Mutating a nanobody against a capsular polysaccharide biosynthesis protein

The target is a capsular polysaccharide biosynthesis protein from Fibrobacteraceae, possibly a single domain of it, and the binder is a 122-residue nanobody. All structures and binding effects here are computed, and none has been tested experimentally.

Target sequence: MSIPKIIHYCWLSGDPYPELVQFCMQSWKEKLPDYDFVLWDKSHFDIHSVPWVEQACFAKKWAFAADYIRLYTLYNYGGIYLDSDVEVLKPFDTLLDRKYFFGREHTPDSIENQESIEAATFGSEKGLSFIKSVMAFYEKRDFCDKNGFLNTTTLPTVMARCLRGNPLEVFPMDYFSPKNTRTLALETSKNTYSIHHFNGSWHSLAQQKHVALRTKLCKVFGERVGEILASFCAVFINFRYEGVFVTMKKILAKL

Starting nanobody: QVQLQESGGGLVQAGGSLRLSCAVSGSDFTIQIMDWYRQAPGKQRELVASLIGSRATYYADSVKGRFTITRDNAKNTVYLQMNSLKPEDTAVYYCHASVRDDFSLGKSESYWGQGTQVTVSS

Folding the sequences together gives this model.
């Protein structure tokens, strides 16, 4: 059995892609050249077919709508789901002979939820029973109740609950979730396939790359020259990780 | 602008076979999903078969083992081979394509054919 070479992803708002998303999707094209990419948006997914999805879309809570849609695609078709803010570092090819792959979330939602699963990158064969169990949470509930309150239970939390009743193999957090969402520290390893970036997290990644570069340049050229060279390179690093707008703000602030 | 042209429908006796074709024309987009739907008189339109990317297929339970969806990339044409046809397969069959801009990986659009009638007599 195998996981098909299909990347499923969602973009429900219709907004232009932010620079972070463009960067991440470029990494998909570079690292996954022989994979199919399937975009699920309102024109392809019938948002009226599932109350949770319809209500989440009406409330413009796109991430909560995408929580169900990603499960639907993997259950019905198999493949790999990627959030639009995931950078791919290497192909998933060595994982595709498995029935599924999941990894731990670096920063769990709560202390009691230490078994949290990274929902931004995971894959399965078609028809995996664990996925069906997670889907049932959404199919049995309204996103918006009669009083207008929203159910903001996150997908990692739902998956953790289902995991307790149906244990699965889960990879360590360095596989798909090497970034700490609170400190923005990035701890990749030779095992890392992907990085789940978060809104605003580019600054920390760019800063970490800048510090690492500065250290190397100072060792080679001495502190004075190394710092000058690192300052020139910092614009390129910010460009790669934070985009033009954020990079220009940082440049202008230093003037 | 993608256009879909269905063909291959018609009248067939139960147990027979038909092959539906959906020729896809247009430029500048990658076809990410091809579907066949059907709608029998007085019933809701139902998904019959899907080809997701170039790799994954889906079939409704009612047609599994009898219908096969395939794609000829050279002709940019999707086929639905329908074998062991039953009277309950009588419906208008619709080709549907979801397309996507390959450069940006954005801008999904949905296109429908006009439908082709399949009638299976007992």
């Amino acid at each position: 059995m195998s996981i098909p070479k299909i990347i499923h992803y969602c973009w429900l708002s219709g907004d232009p892609y932010p620079e972070l998303v463009q960067f991440c999707m470029q990494s998909w094209k570079e690292k996954l050249p022989d994979y199919d990419f399937v975009l699920w948006d309102k024109s392809h997914f019938d948002i009226h077919s599932v109350p949770w999805v319809e209500q989440a879309c009406f409330a413009k809570k796109w991430a909560f709508a995408a929580d169900y849609i990603r499960l639907y695609t993997l259950y019905n078709y198999g493949g790999i789901y990627l959030d639009s803010d995931v950078e791919v570092l290497k192909p998933f090819d060595t994982l595709l002979d498995r029935k599924y792959f999941f990894g731990r979330e670096h920063t769990p939602d709560s202390i009691e939820n230490q078994e949290s699963i990274e929902a931004a990158t995971f894959g399965s064969e078609k028809g995996l029973s664990f996925i069906k169990s997670v889907m049932a949470f959404y199919e049995k509930r309204d996103f918006c109740d009669k009083n207008g309150f929203l159910n903001t239970t996150t997908l990692p939390t739902v998956m953790a609950r289902c995991l307790r009743g149906n244990p699965l193999e889960v990879f360590p957090m360095d596989y798909f979730s090497p970034k700490n969402t609170r400190t923005l520290a990035l701890e990749t390893s030779k095992n890392t396939y992907s990085i789940h970036h978060f809104n605003g997290s580019w600054h920390s990644l760019a800063q970490q790359k800048h510090v690492a570069l500065r250290t190397k340049l100072c060792k080679v050229f001495g502190e004075r020259v190394g710092e000058i060279l690192a300052s020139f390179c910092a614009v390129f690093i910010n460009f790669r990780y934070e985009g033009v707008f954020v990079t220009m703000k940082k440049i202008l602030a230093k003037l | 602008q993608v256009q879909l042209q269905e063909s291959g429908g018609g009248l067939v006796q139960a147990g027979g076979s038909l092959r539906l074709s959906c020729a896809v024309s247009g430029s500048d987009f990658t076809i990410q999903i091809m579907d066949w739907y059907r709608q029998a008189p007085g019933k809701q339109r139902e998904l019959v078969a899907s080809l997701i990317g170039s790799r994954a297929t889906y079939y409704a339970d009612s047609v599994k083992g009898r219908f096969t969806i395939t794609r000829d990339n050279a002709k940019n044409t999707v086929y639905l081979q329908m074998n062991s046809l039953k009277p309950e397969d009588t419906a208008v069959y619709y080709c549907h394509a979801s397309v996507r801009d390959d450069f940006s990986l954005g801008k999904s659009e949905s296109y429908w054919g006009q439908g082709t009638q399949v009638t299976v007599s007992s």

Residues are numbered sequentially along each chain, not by an antibody scheme. The starting design uses all three CDR loops. In CDR1, Q32 and I33 rest on the target strand carrying V38, L39 and W40. In CDR2, I52 lies against target I6 and Y77, while S54 hydrogen-bonds to target D36 and R55 forms a salt bridge with it. In CDR3, R100 meets target F37, and L105 sits among target Y9, M25, K29 and F37, its backbone bonded to Y9 and Y17. Each step mutates the parent, meaning the best design so far.

Step 1. After S98H and S104P, both in CDR3, predicted binding deteriorates. H98 rests on target H44 as serine did. P104 turns a glancing contact with target M25 into a closer one, but binder R100 stops packing on target F37. Proline restricts the backbone and may strain this loop, though the two mutations cannot be separated. The starting design remains the parent.

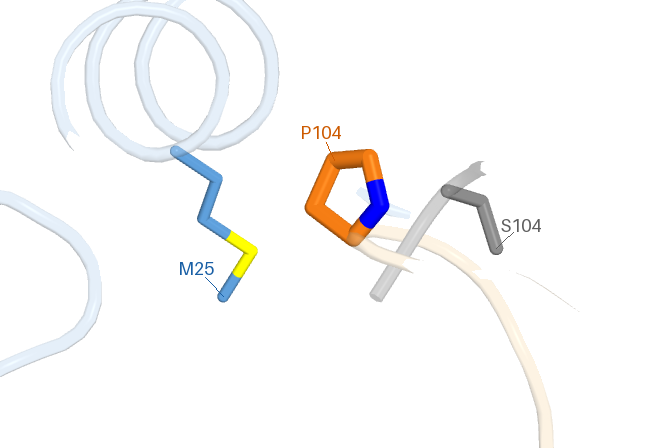
S104P beside target M25, with the old side chain in gray, the new one in orange and target residues in blue. Throughout, dashed lines are the polar contacts of just the one model drawn; only those that persist from model to model count as bonds in the text.

Step 2. For G106Y and E109V in CDR3, the model indicates greatly impaired binding. In the parent, G106 grazes target Y9, Y17 and L39, and E109 grazes target S43. The variant has no reliable pose, so its contacts cannot be read. One possibility is that a tyrosine cannot fit where glycine lets the loop pass close to the target. Neither mutation is kept.

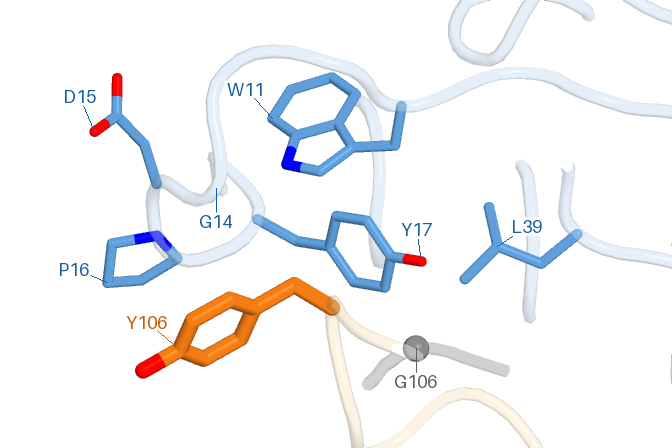
G106Y with target W11, G14, D15, P16, Y17 and L39.

Step 3. With S104D and L105F, the nanobody is expected to hold the target more loosely than the parent does. F105 reproduces the contacts of leucine, but D104 gives up serine's faint touch on target Y17 and M25, and binder R100 again loses its packing on target F37. A charge with no partner may be costly here. The parent stays.

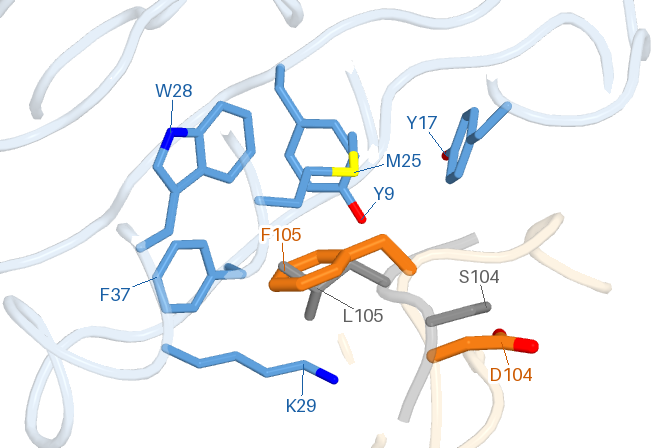
L105F and S104D with target Y9, Y17, M25, W28, K29 and F37.

Step 4. Next come I33V in CDR1 and L105W in CDR3, and the prediction is enhanced binding. The smaller V33 only brushes target V38 and H44, where isoleucine packed on both and on W40. W105 keeps the backbone bonds to target Y9 and Y17 and leans on K29 and F37, though less on Y9 and M25. Binder Q32 gains a hydrogen bond to target H44, and R100 adds packing on target L39. A broad indole suits aromatic and lysine neighbors, but the gain belongs to the pair. Both mutations enter the new parent.

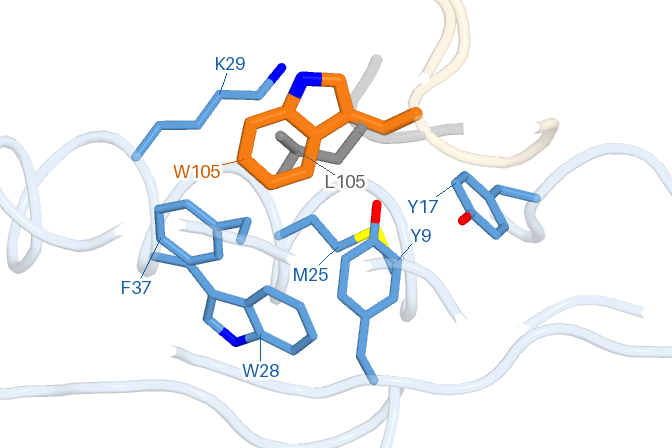
L105W with target Y9, Y17, M25, W28, K29 and F37.

Step 5. The computed verdict on A56R in CDR2 with W105F is much weaker binding. R56 packs on target P4 and I6, where alanine hardly reached I6 and Y77, and F105 adds target Y9, M25 and W28 to its contacts. However, binder S54 loses its hydrogen bonds to target D36, and R55 its packing on target K5. The long arginine may dislodge CDR2, a cost that extra packing would not repay. Both are discarded.

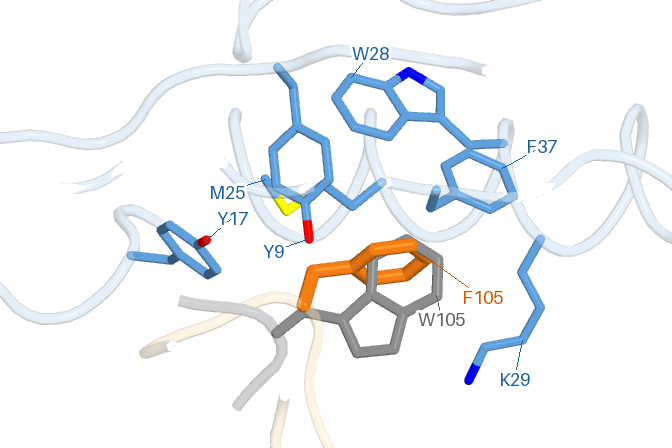
W105F with target Y9, Y17, M25, W28, K29 and F37.

Step 6. Q32N in CDR1 and I52L in CDR2 are evaluated together and predicted to hurt binding. The shorter N32 still bonds to the backbone of target L39, but merely packs on H44, where glutamine made a hydrogen bond. L52 extends from target Y77 to V38 and W40. The lost bond may outweigh that wider hydrophobic contact. The parent is unchanged.

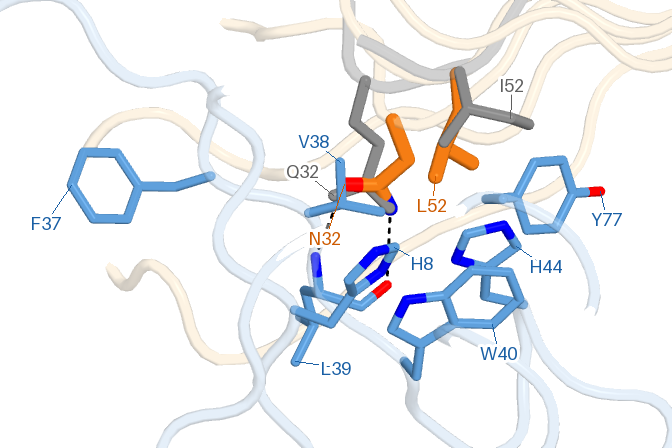
I52L and Q32N with target H8, F37, V38, L39, W40, H44 and Y77.

Step 7. After Q32I and R55Y, modeled binding declines. I32 has no polar side chain to offer target L39 or H44, and lies against D36 instead. Y55 hydrogen-bonds to target D36 but cannot replace arginine's salt bridge. The pose shifts, with binder S50 and Y58 engaging target Y77, while S54 loses its bonds to target D36 and R100 its bond to target F37. The original polar contacts seem to keep the nanobody in register. Neither mutation is carried forward.

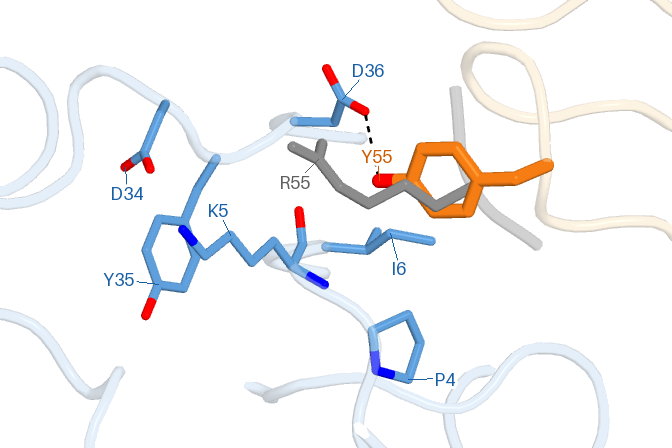
R55Y with target P4, K5, I6, D34, Y35 and D36.

Step 8. For V33I with I52L, the model gives impaired binding. The restored I33 packs on target H44, L52 adds target V38 to its contact with Y77, and binder S50 and Y58 also settle against that tyrosine. These contacts do not explain the decline. The parent keeps V33 and I52.

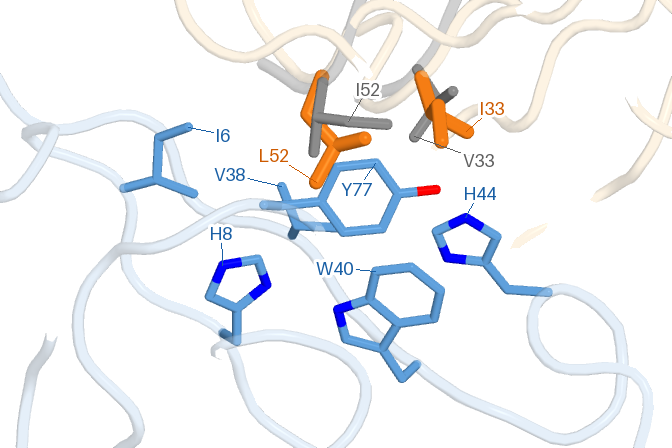
I52L and V33I with target I6, H8, V38, W40, H44 and Y77.

Step 9. With G106S and S108Q in CDR3, the predicted hold is far looser than the parent's. S106 presses on target Y17, which glycine only skimmed. Q108 reaches target L39 and H44 but abandons serine's hydrogen bonds to D41. Further away, binder Q32 loses its bond to target H44, and S54 its bonds to target D36. Larger side chains here may lever the whole interface out of place. Both are dropped.

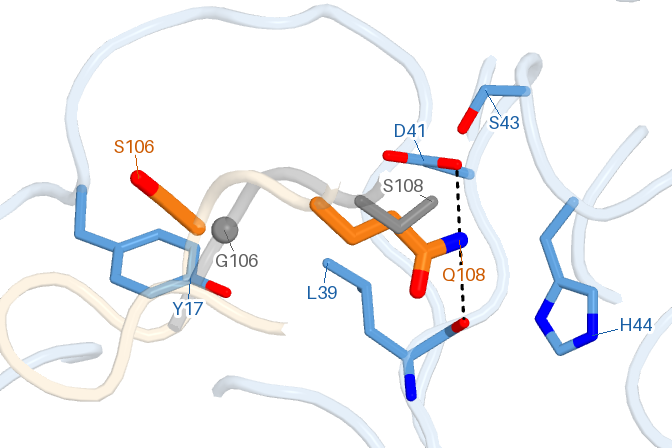
S108Q and G106S with target Y17, L39, D41, S43 and H44.

Step 10. Next are R55F and W105H, and the prediction is sharply reduced binding. No dependable pose emerges. Phenylalanine can form neither the salt bridge to target D36 nor arginine's side-chain hydrogen bonds, and histidine offers target K29 and F37 a smaller, more polar ring than tryptophan. Either change could be responsible, and the parent stands.

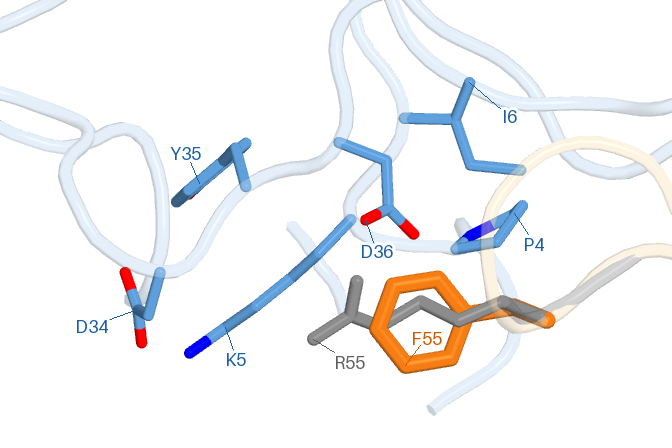
R55F, with the variant overlaid on the parent's pose, beside target P4, K5, I6, D34, Y35 and D36.

Step 11. The computed verdict on G53A in CDR2 with S108I is much worse binding. A53 pushes against target I6 and D36, where glycine scarcely touched the surface, and neighboring S54 loses its bonds to D36. I108 trades hydrogen bonds to target D41 for packing on L39, D41 and H44. Both mutations put hydrocarbon beside an aspartate, probably a poor exchange for polar partners. Neither is kept.

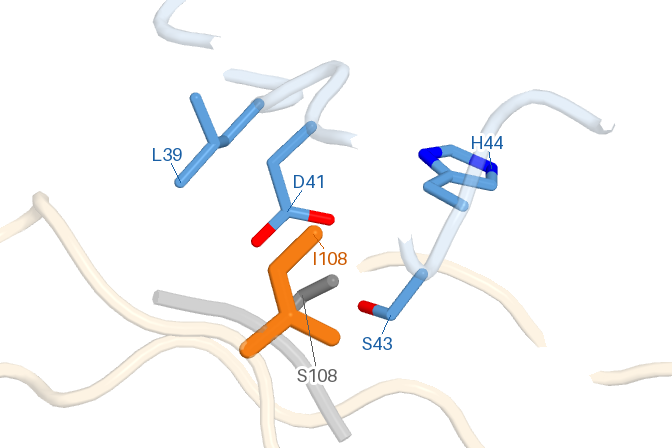
S108I with target L39, D41, S43 and H44.

Step 12. I52L is evaluated with S98N in CDR3, and the pair is predicted to help binding. L52 spreads across target I6, V38, W40 and Y77, whereas the parent's isoleucine packed only on Y77. N98 firms up serine's faint contact with target H44. Leucine looks well matched to this hydrophobic patch, but it also features in the losses at steps 6 and 8, so any benefit seems to depend on the accompanying mutation. This variant becomes the parent.

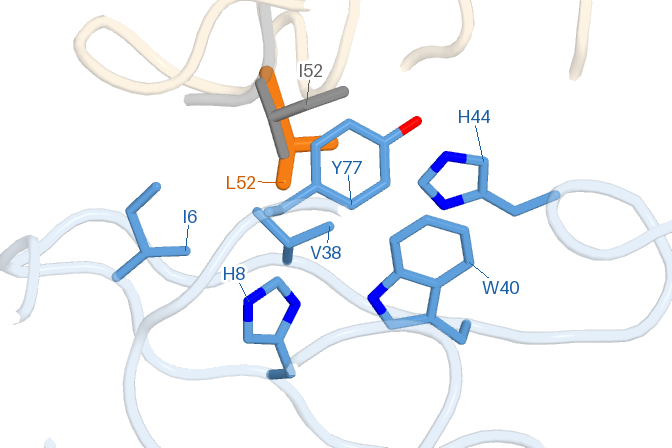
I52L with target I6, H8, V38, W40, H44 and Y77.

Step 13. After S50W in CDR2 and W105Y, predicted binding deteriorates severely. The variant cannot be placed on the target with confidence. The parent's S50 lies just at the edge of target Y77, where tryptophan may be too bulky, and tyrosine may not reproduce the fit of W105 against target Y9, K29 and F37. Both are set aside.

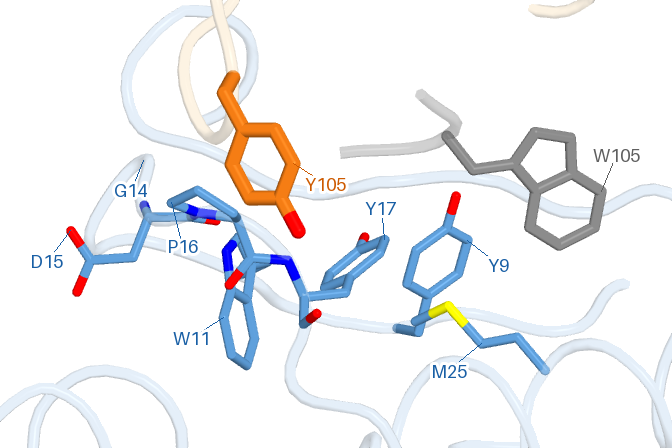
W105Y, with the variant overlaid on the parent's pose, beside target Y9, W11, G14, D15, P16, Y17 and M25.

Step 14. For G106H and S108L, the model indicates heavily impaired binding. H106 lies against target P16 and Y17, beyond glycine's light touch. L108 packs on target L39 and D41 but forfeits serine's hydrogen bonds to D41 and S43. Binder L52, N98 and R100 also lose packing, on target I6, H44 and L39 respectively. As in step 9, this part of the loop appears to need small residues. The parent stays.

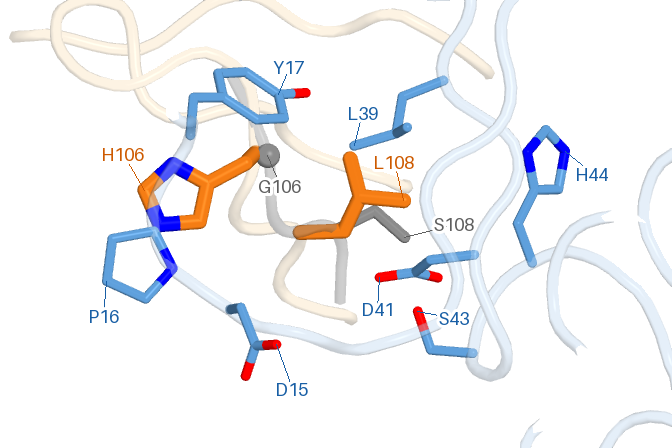
S108L and G106H with target D15, P16, Y17, L39, D41, S43 and H44.

Step 15. With E109A and S110N in CDR3, the nanobody is expected to hold the target more tightly than the parent does. A109 grazes target S43 as glutamate did, and N110 keeps serine's hydrogen bond to the S43 backbone, so the contacts do not account for the gain. Removing a negative charge in the region of target D41 might contribute. Both mutations are kept.

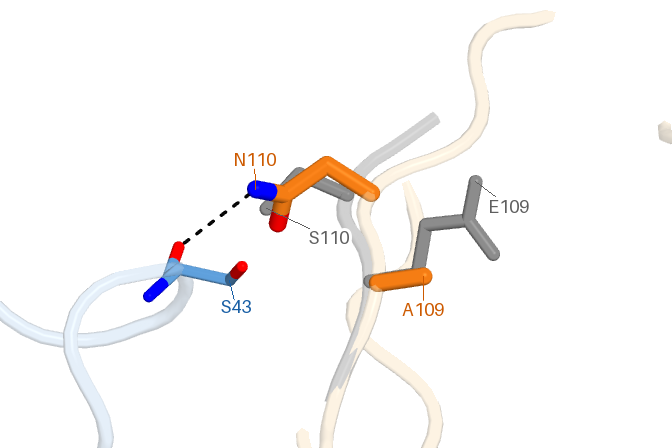
S110N and E109A with target S43.

The best design is the product of step 15, carrying I33V, I52L, S98N, L105W, E109A and S110N. It is predicted to bind far better than the starting design, with a confidently modeled interface.

Final nanobody: QVQLQESGGGLVQAGGSLRLSCAVSGSDFTIQVMDWYRQAPGKQRELVASLLGSRATYYADSVKGRFTITRDNAKNTVYLQMNSLKPEDTAVYYCHANVRDDFSWGKSANYWGQGTQVTVSS

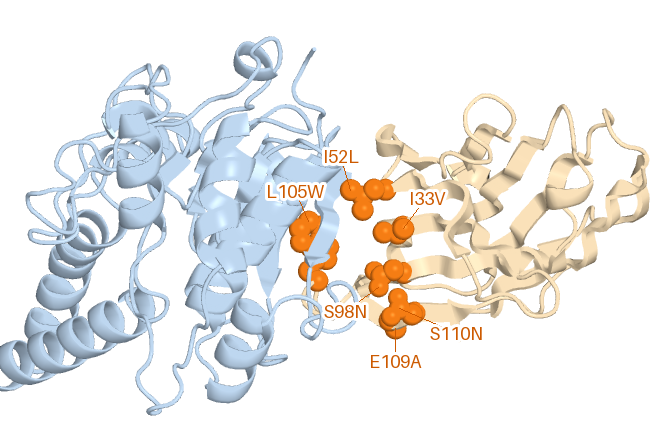
The whole final complex, with the target in pale blue, the nanobody in pale orange and side chains that differ from the start as orange spheres.

The predictions favor a binder that combines polar anchors with well-fitted hydrophobic groups, although paired mutations make each single-position preference an inference. On the polar side, they favor S54 and a positive R55 at target D36, Q32 and R100 bonding to the backbone of target L39 and F37, and a small hydroxyl side chain at 108 for target D41 and S43. On the hydrophobic side, they favor tryptophan at 105 among target Y9, M25, K29 and F37, and leucine at 52 on target I6, V38, W40 and Y77, in the company of V33 and N98 near target H44. A109 and N110 suit the edge by target S43.

The predictions argue against enlarging G53, G106 or S108, adding bulk at 50 or 56, putting proline or aspartate at 104, and replacing R55 with an aromatic ring. Above all, they disfavor extra packing that comes at the expense of hydrogen bonds to target D36 or D41.